Interviewer: The target is a cold shock domain-containing protein from Phytoplasma, possibly just one domain of it: MEKQTKVKWQGTTKWFNTQKSFGFIKGATPIGEIPTSEIAEQFGVDASEIDQLVDKRVKEEDDLFCHANNIIQGNTKPLPGHYQNSRYKKLEENDKVEFFIKLVNGREQACFIVLV

The starting binder is a nanobody: QVQLVESGGGLVQAGGSLRLSCAASGSTSSIEFMGWYRQAPGKQRDFLAVISRSGNAYYADSVKGRFTISRDNAKNTAYLQMNSLKVEDTAVYYCAAIDSRDYDLYYWGQGTQVTVSS

Predicted structure:
Amino acid sequence: MEKQTKVKWQGTTKWFNTQKSFGFIKGATPIGEIPTSEIAEQFGVDASEIDQLVDKRVKEEDDLFCHANNIIQGNTKPLPGHYQNSRYKKLEENDKVEFFIKLVNGREQACFIVLV
Amino acid sequence: QVQLVESGGGLVQAGGSLRLSCAASGSTSSIEFMGWYRQAPGKQRDFLAVISRSGNAYYADSVKGRFTISRDNAKNTAYLQMNSLKVEDTAVYYCAAIDSRDYDLYYWGQGTQVTVSS
Repeated sequence: MEKQTKVKWQGTTKWFNTQKSFGFIKGATPIGEIPTSEIAEQFGVDASEIDQLVDKRVKEEDDLFCHANNIIQGNTKPLPGHYQNSRYKKLEENDKVEFFIKLVNGREQACFIVLV
Repeated sequence: QVQLVESGGGLVQAGGSLRLSCAASGSTSSIEFMGWYRQAPGKQRDFLAVISRSGNAYYADSVKGRFTISRDNAKNTAYLQMNSLKVEDTAVYYCAAIDSRDYDLYYWGQGTQVTVSS
């Protein structure tokens, strides 16, 4: 059966280094299953990007890596679809975020990150 | 208090491989993350990979499967193995480090040139 939903997560920014453009999210907790058609519409992405999303953590207690390129709406408000420089997209400690999780070379990363 | 020195850059043919090294010196005992970035002329500095002291490696999508970061904590040295190099990989490659006691502290090396010819 082809999968028609992906798990959405919430968590809290543990730390984020703006100059290096990465940081970690703590406390990743599933908050729902979102239809893949809604994900595609909301983020303007195709099926290949959605297929990379995972529904389970590799190791549930690990902090979750995040990179500025995967931030949709952070503490620096981006123009929709107009990301110029990952150095200017940022999170701050204790920011609450919602996101999806993908694997890159077997390591989890947060993606489609939205500050809430 | 931390100095980062990159080495191993040079000229390489497309499809080839190159291994970069970054030696850290000075107050290195608290360095949690070491990483690699690159900057081509006229472009912004791009993230490639970072590795924690415990050995957890994280990669940019653009280089997954081709580049491997590793680290020797005893030597305070990080490595970037670059395979299947493309002309688009031509850039100055920079080592970076982040301190475990203050994640806003960061260090950069001076860079090493990598040139990939067709």

Where does it sit?

Designer: Mostly on the target's strands, over the aromatic residues Trp15, Phe22, Phe24 and Phe65, with Asn17, Arg107 and the loop residues Gln19 and Lys20 nearby. Numbering is sequential along each chain, not an antibody scheme. All structures and binding changes here come from prediction, not from the lab.

Interviewer: The first trial changes the binder's alanine 96 to glutamine. Ala96, in CDR3, rests against the target's Lys20. Does that weaken the interaction?

Designer: Yes, it's predicted to weaken it, so the starting design remains the reference, our best so far. The variant has no reliable placement on the target. Perhaps there's little room beside Lys20 for a longer side chain.

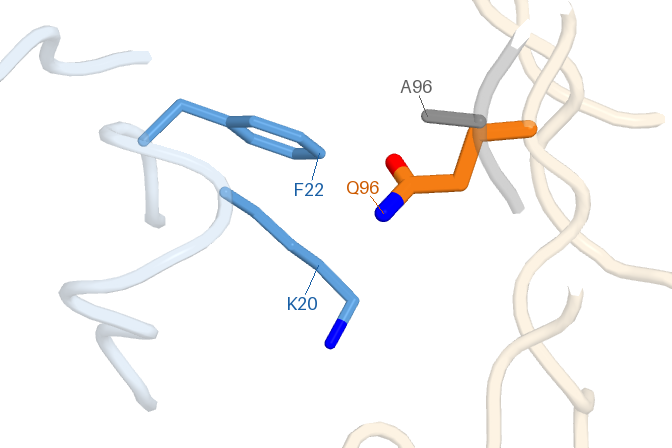
Alanine 96 to glutamine near the target's Lys20 and Phe22, with the old side chain gray, the new one orange and target residues blue. Here and below, any dashes link polar atoms that lie close in one sampled model; the text follows the consensus of the predictions, so the two can differ.

Interviewer: In CDR2, Tyr58 lies against the target's Phe24, Phe65 and Arg107. Verdict on tyrosine 58 to arginine?

Designer: Detrimental in the prediction, and the binding position becomes uncertain. Arginine gives up a ring that probably suits both phenylalanines, and brings positive charge toward the target's own arginine.

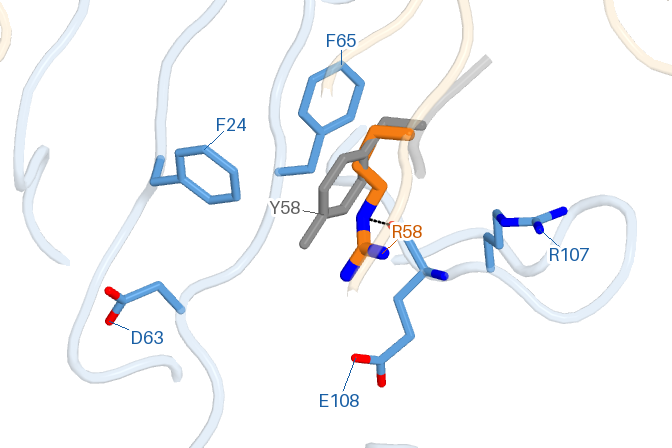
Tyrosine 58 to arginine, with the target's Phe24, Phe65 and Arg107.

Interviewer: Back to Ala96 and its contact with the target's Lys20. Would alanine 96 to glutamate hurt how this binder sticks?

Designer: Yes, it's predicted to hurt, again with no trustworthy pose. Opposite charges look attractive, but glutamate is about as large as glutamine, so both results suggest a shortage of space.

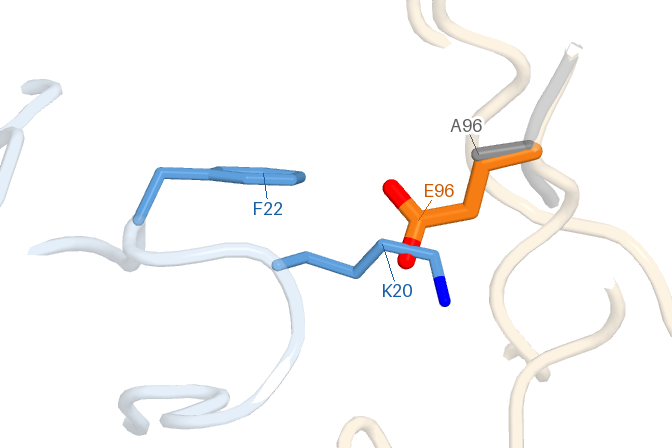
Alanine 96 to glutamate, laid onto the earlier pose beside the target's Lys20 and Phe22.

Interviewer: Now valine 50 to tyrosine with isoleucine 98 to valine. Val50 in CDR2 touches the target's Phe22 and Phe65, and Ile98 in CDR3 touches its Trp15, Asn17, Lys20 and Phe22. Does the pair weaken the interaction?

Designer: Yes, the modelled interaction weakens, and no dependable arrangement emerges. Tyrosine might crowd the phenylalanines, or valine might leave a gap, but I can't separate the two.

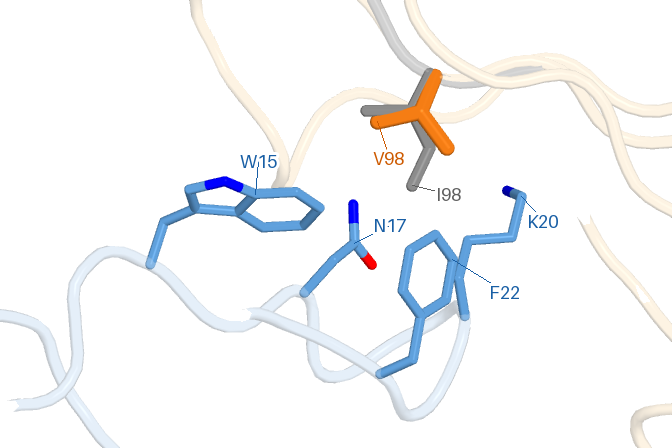
Isoleucine 98 to valine, laid onto the earlier pose by the target's Trp15, Asn17, Lys20 and Phe22.

Interviewer: Tyr106 in CDR3 leans on the target's Gln19 and Lys20. Verdict on tyrosine 106 to glutamate?

Designer: Beneficial, as computed, and it becomes the reference. Glu106 keeps only the contact with Gln19, with no salt bridge to Lys20, so the contacts don't explain the gain. Possibly a bulky ring fits poorly beside that polar loop.

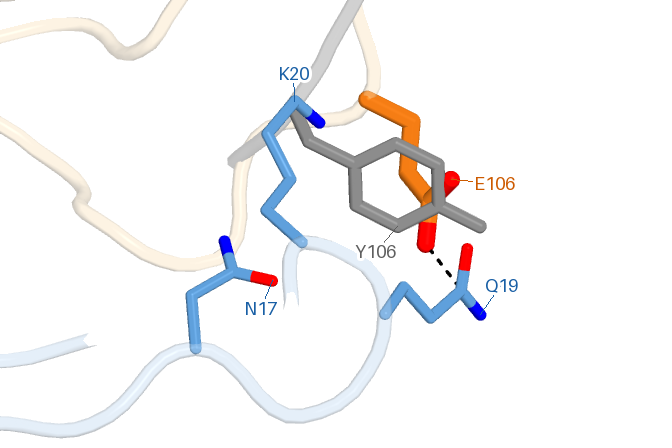
Tyrosine 106 to glutamate, with the target's Asn17, Gln19 and Lys20.

Interviewer: Would tyrosine 58 to asparagine hurt? That's the ring against the target's Phe24, Phe65 and Arg107.

Designer: Yes, it's predicted to hurt badly, and the binder can't be placed with confidence. A short, polar side chain probably can't cover that aromatic surface.

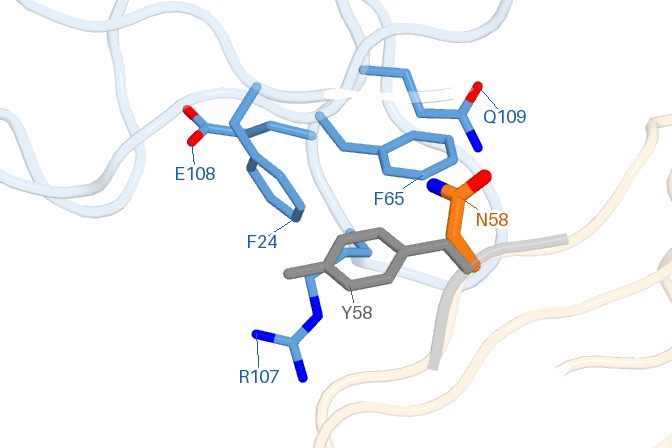
Tyrosine 58 to asparagine, laid onto the earlier pose near the target's Phe24, Phe65 and Arg107.

Interviewer: Next is tyrosine 58 to tryptophan, at that same patch, with leucine 105 to alanine. Leu105 in CDR3 only grazes the target's Asn17 and Lys20. Does this weaken the interaction?

Designer: No, the predicted interaction tightens greatly, and both changes enter the reference. Trp58 keeps tyrosine's partners and hydrogen-bonds to the backbone of the target's Glu108. Ala105's backbone bonds to the target's Lys20, which now also forms a salt bridge with Glu106, and the binder's Trp108 reaches Gln19. The binder's Phe47 and Tyr59 lose contacts, though. The larger ring may help, or CDR3 may settle better without leucine; neither gets the credit alone.

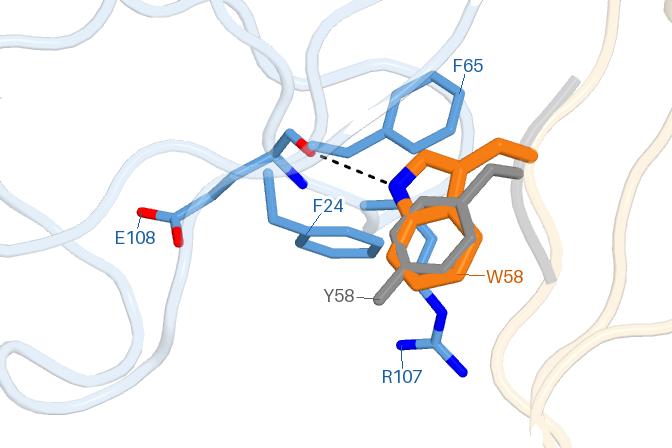
Tyrosine 58 to tryptophan, with the target's Phe24, Phe65, Arg107 and Glu108.

Interviewer: Ile98 sits among the target's Trp15, Asn17, Lys20 and Phe22, while Tyr107 in the binder's CDR3 just brushes Lys20. Verdict on isoleucine 98 to leucine with tyrosine 107 to leucine?

Designer: Detrimental, by prediction, so the reference stands. Both leucines keep the old contacts, but the binder loses the Glu106 salt bridge and Trp108's contact with Gln19. That suggests a shift in the loop, which either change could cause.

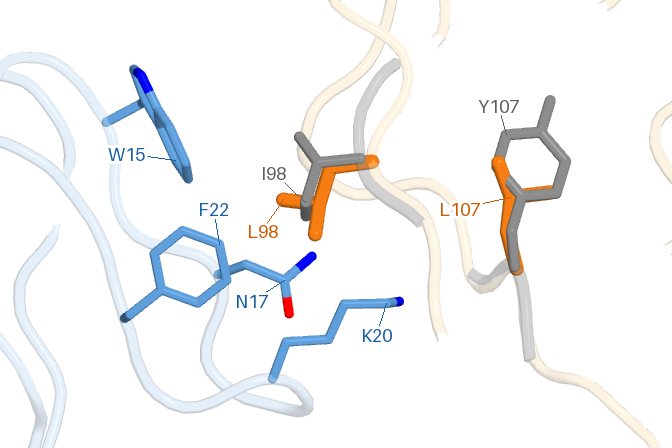
Isoleucine 98 to leucine and tyrosine 107 to leucine, with the target's Trp15, Asn17, Lys20 and Phe22.

Interviewer: Glu106 touches the target's Gln19 and pairs with its Lys20. Would glutamate 106 to glycine hurt?

Designer: No, it should help, actually, and this becomes the reference. Gly106 hardly meets Lys20, and Trp108 leaves Gln19. But Ala105's backbone bond moves from Lys20 to the target's Asn17, and the binder's Asp61 regains a salt bridge with the target's Lys102. Glycine's small size and flexibility may let the loop sit better, outweighing the lost charge pair.

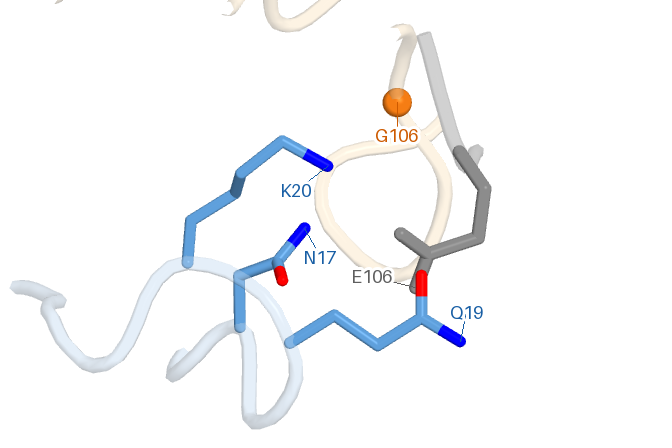
Glutamate 106 to glycine, with the target's Asn17, Gln19 and Lys20.

Interviewer: Trp58 covers the target's Phe24, Phe65 and Arg107. Does going back, tryptophan 58 to tyrosine, weaken the interaction?

Designer: No, the computed interaction is essentially unaffected, and the reference keeps tryptophan. Tyrosine meets the same residues, and the binder's Tyr59 touches the target's Asn105 again. Either ring seems to serve, which hints that Ala105 mattered in the earlier paired gain, though position 106 has changed since.

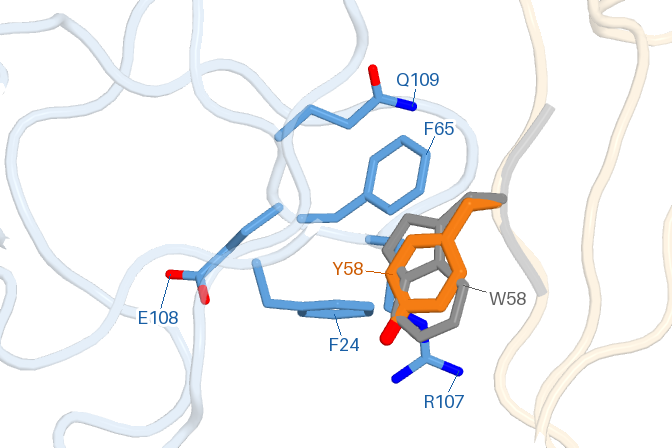
Tryptophan 58 to tyrosine, with the target's Phe24, Phe65 and Arg107.

Interviewer: With the same starting contacts, what's the verdict on tryptophan 58 to valine?

Designer: Strongly detrimental in the model. Valine touches the target's Phe65 and Gln109 but loses Phe24 and Arg107. Being hydrophobic apparently isn't enough; it seems to take a broad, flat ring to span the patch.

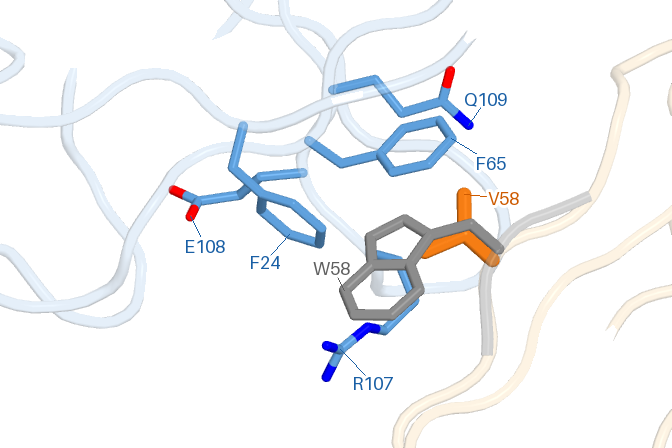
Tryptophan 58 to valine, with the target's Phe24, Phe65, Arg107 and Gln109.

Interviewer: Would isoleucine 98 to leucine hurt on its own, given those contacts with the target's Trp15, Asn17, Lys20 and Phe22?

Designer: No, likely no real effect on predicted binding, so isoleucine stays. Leucine, equally large and hydrophobic, keeps those partners, and the backbone of the binder's Asp104 gains a bond to Asn17. That casts suspicion on Leu107 in the earlier pair, although that reference was different.

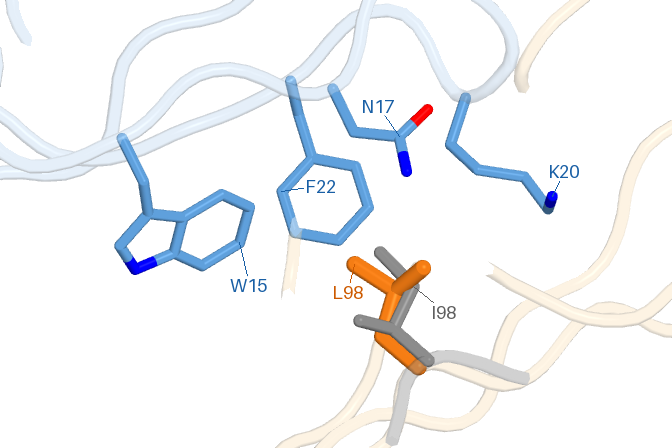
Isoleucine 98 to leucine, with the target's Trp15, Asn17, Lys20 and Phe22.

Interviewer: Now tryptophan 58 to tyrosine with glycine 106 to aspartate. Trp58 spans the target's Phe24, Phe65 and Arg107, and Gly106 skims its Lys20. Do they weaken the interaction?

Designer: Yes, they're predicted to weaken it. Tyr58 keeps the contacts, Asp106 forms a salt bridge with Lys20, and Ala105's backbone bond swings from Asn17 back to Lys20. Since tyrosine alone is neutral, aspartate is the likely cause. Like glutamate, it may hold the loop in a less favorable arrangement than glycine allows.

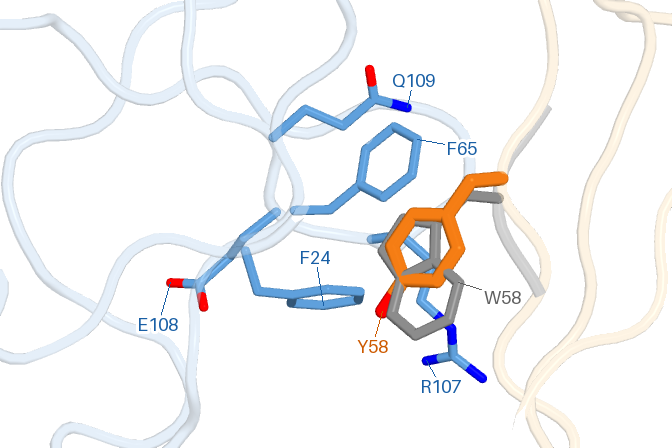
Tryptophan 58 to tyrosine, with the target's Phe24, Phe65 and Arg107.

Interviewer: Phe33 in CDR1 nestles against the target's Trp15, Phe22 and Phe24, and Trp58 has its usual partners. Verdict on phenylalanine 33 to methionine with tryptophan 58 to valine?

Designer: Strongly detrimental, the prediction says. Met33 loses Phe22, and Val58 again reaches only Phe65 and Gln109. A new backbone bond from the binder's Ala57 to the target's Arg107 doesn't compensate. Valine alone causes a large drop, so methionine's share is unclear.

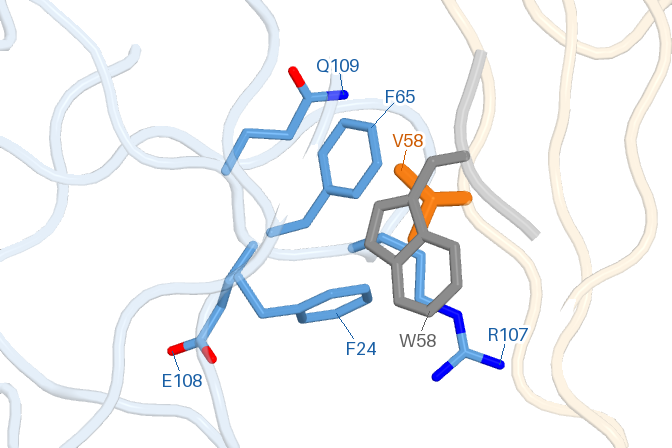
Tryptophan 58 to valine, with the target's Phe24, Phe65, Arg107 and Gln109.

Interviewer: Tyr103 in CDR3 lies on the target's Trp15, with its backbone bonded to Asn17. Would tyrosine 103 to isoleucine hurt?

Designer: Yes, it's expected to hurt. Isoleucine keeps both contacts, but Ala105 loses its bond to Asn17. A ring may fit against tryptophan better and steady the neighboring backbone.

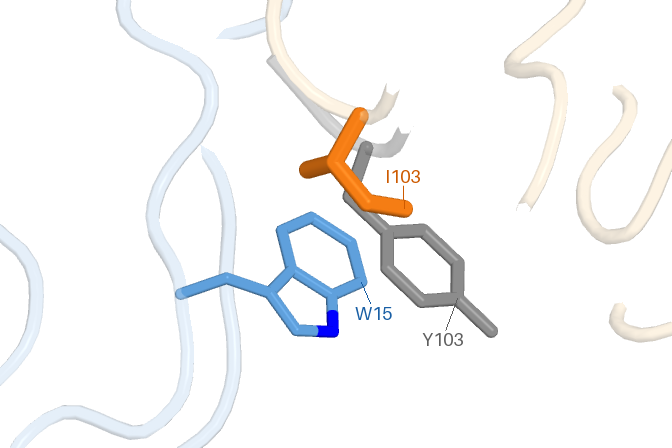
Tyrosine 103 to isoleucine, with the target's Trp15.

Interviewer: Take alanine 105 to serine with tyrosine 107 to proline. Ala105's backbone bonds to the target's Asn17, and the binder's Tyr107 has only a glancing contact with Lys20. Does that weaken the interaction?

Designer: No, it's essentially unaffected in the prediction, and the reference is unchanged. Ser105 keeps the bond, Pro107 remains marginal, and Gly106's backbone gains a bond to Lys20. Serine is also small, and this stretch seems to bind mainly through its backbone.

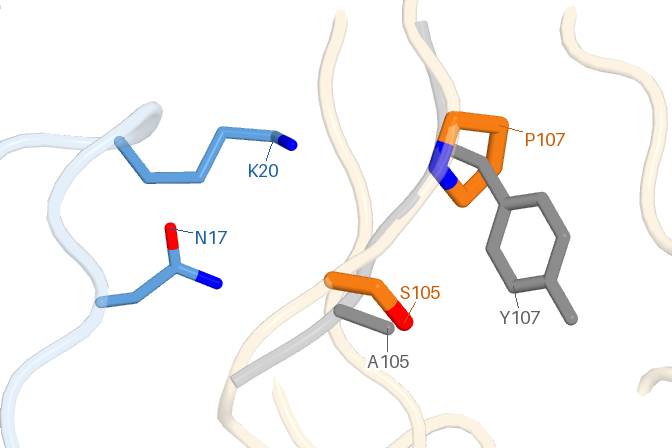
Alanine 105 to serine and tyrosine 107 to proline, with the target's Asn17 and Lys20.

Interviewer: The binder's Ala97 and Tyr107, both in CDR3, scarcely reach the target's Lys20. Verdict on alanine 97 to arginine with tyrosine 107 to histidine?

Designer: Detrimental by a wide predicted margin. Arg97 still makes little contact and His107's backbone bonds to Lys20, so the contacts don't account for it. Arginine's bulk or charge might disturb the loop's base, but neither change is tested alone.

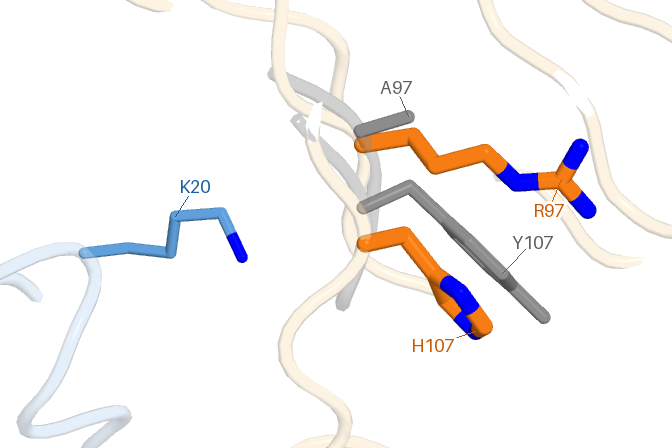
Alanine 97 to arginine and tyrosine 107 to histidine, with the target's Lys20.

Interviewer: Which design comes out best?

Designer: The one carrying tyrosine 58 to tryptophan, leucine 105 to alanine, and tyrosine 106 to glycine by way of glutamate. It's predicted to bind far better than the start, with a confidently modelled interface.

Its sequence is: QVQLVESGGGLVQAGGSLRLSCAASGSTSSIEFMGWYRQAPGKQRDFLAVISRSGNAWYADSVKGRFTISRDNAKNTAYLQMNSLKVEDTAVYYCAAIDSRDYDAGYWGQGTQVTVSS

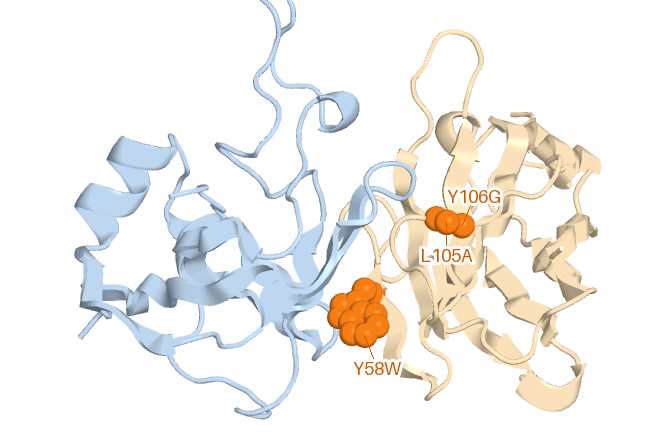
The final complex, target pale blue and binder pale orange, with side chains that differ from the start as orange spheres.

Interviewer: So what does this target want from a binder?

Designer: The predictions favor hydrophobic cover for its exposed aromatic residues. That means tryptophan or tyrosine at binder position 58, isoleucine or leucine at 98, and tyrosine over isoleucine at 103. The binder's Phe33, Phe47 and Val50 complete that cover, while Tyr37 and Trp108 meet the target's Lys20 and Asp61 pairs with its Lys102, though none of those is tested alone.

Near the target's Asn17 and Lys20, the predictions favor small residues: alanine at 96, alanine or perhaps serine at 105, and glycine at 106, with the CDR3 backbone supplying hydrogen bonds. They argue against losing the ring at 58, lengthening 96, combining Arg97 with His107, or giving up Gly106 for a salt bridge to Lys20.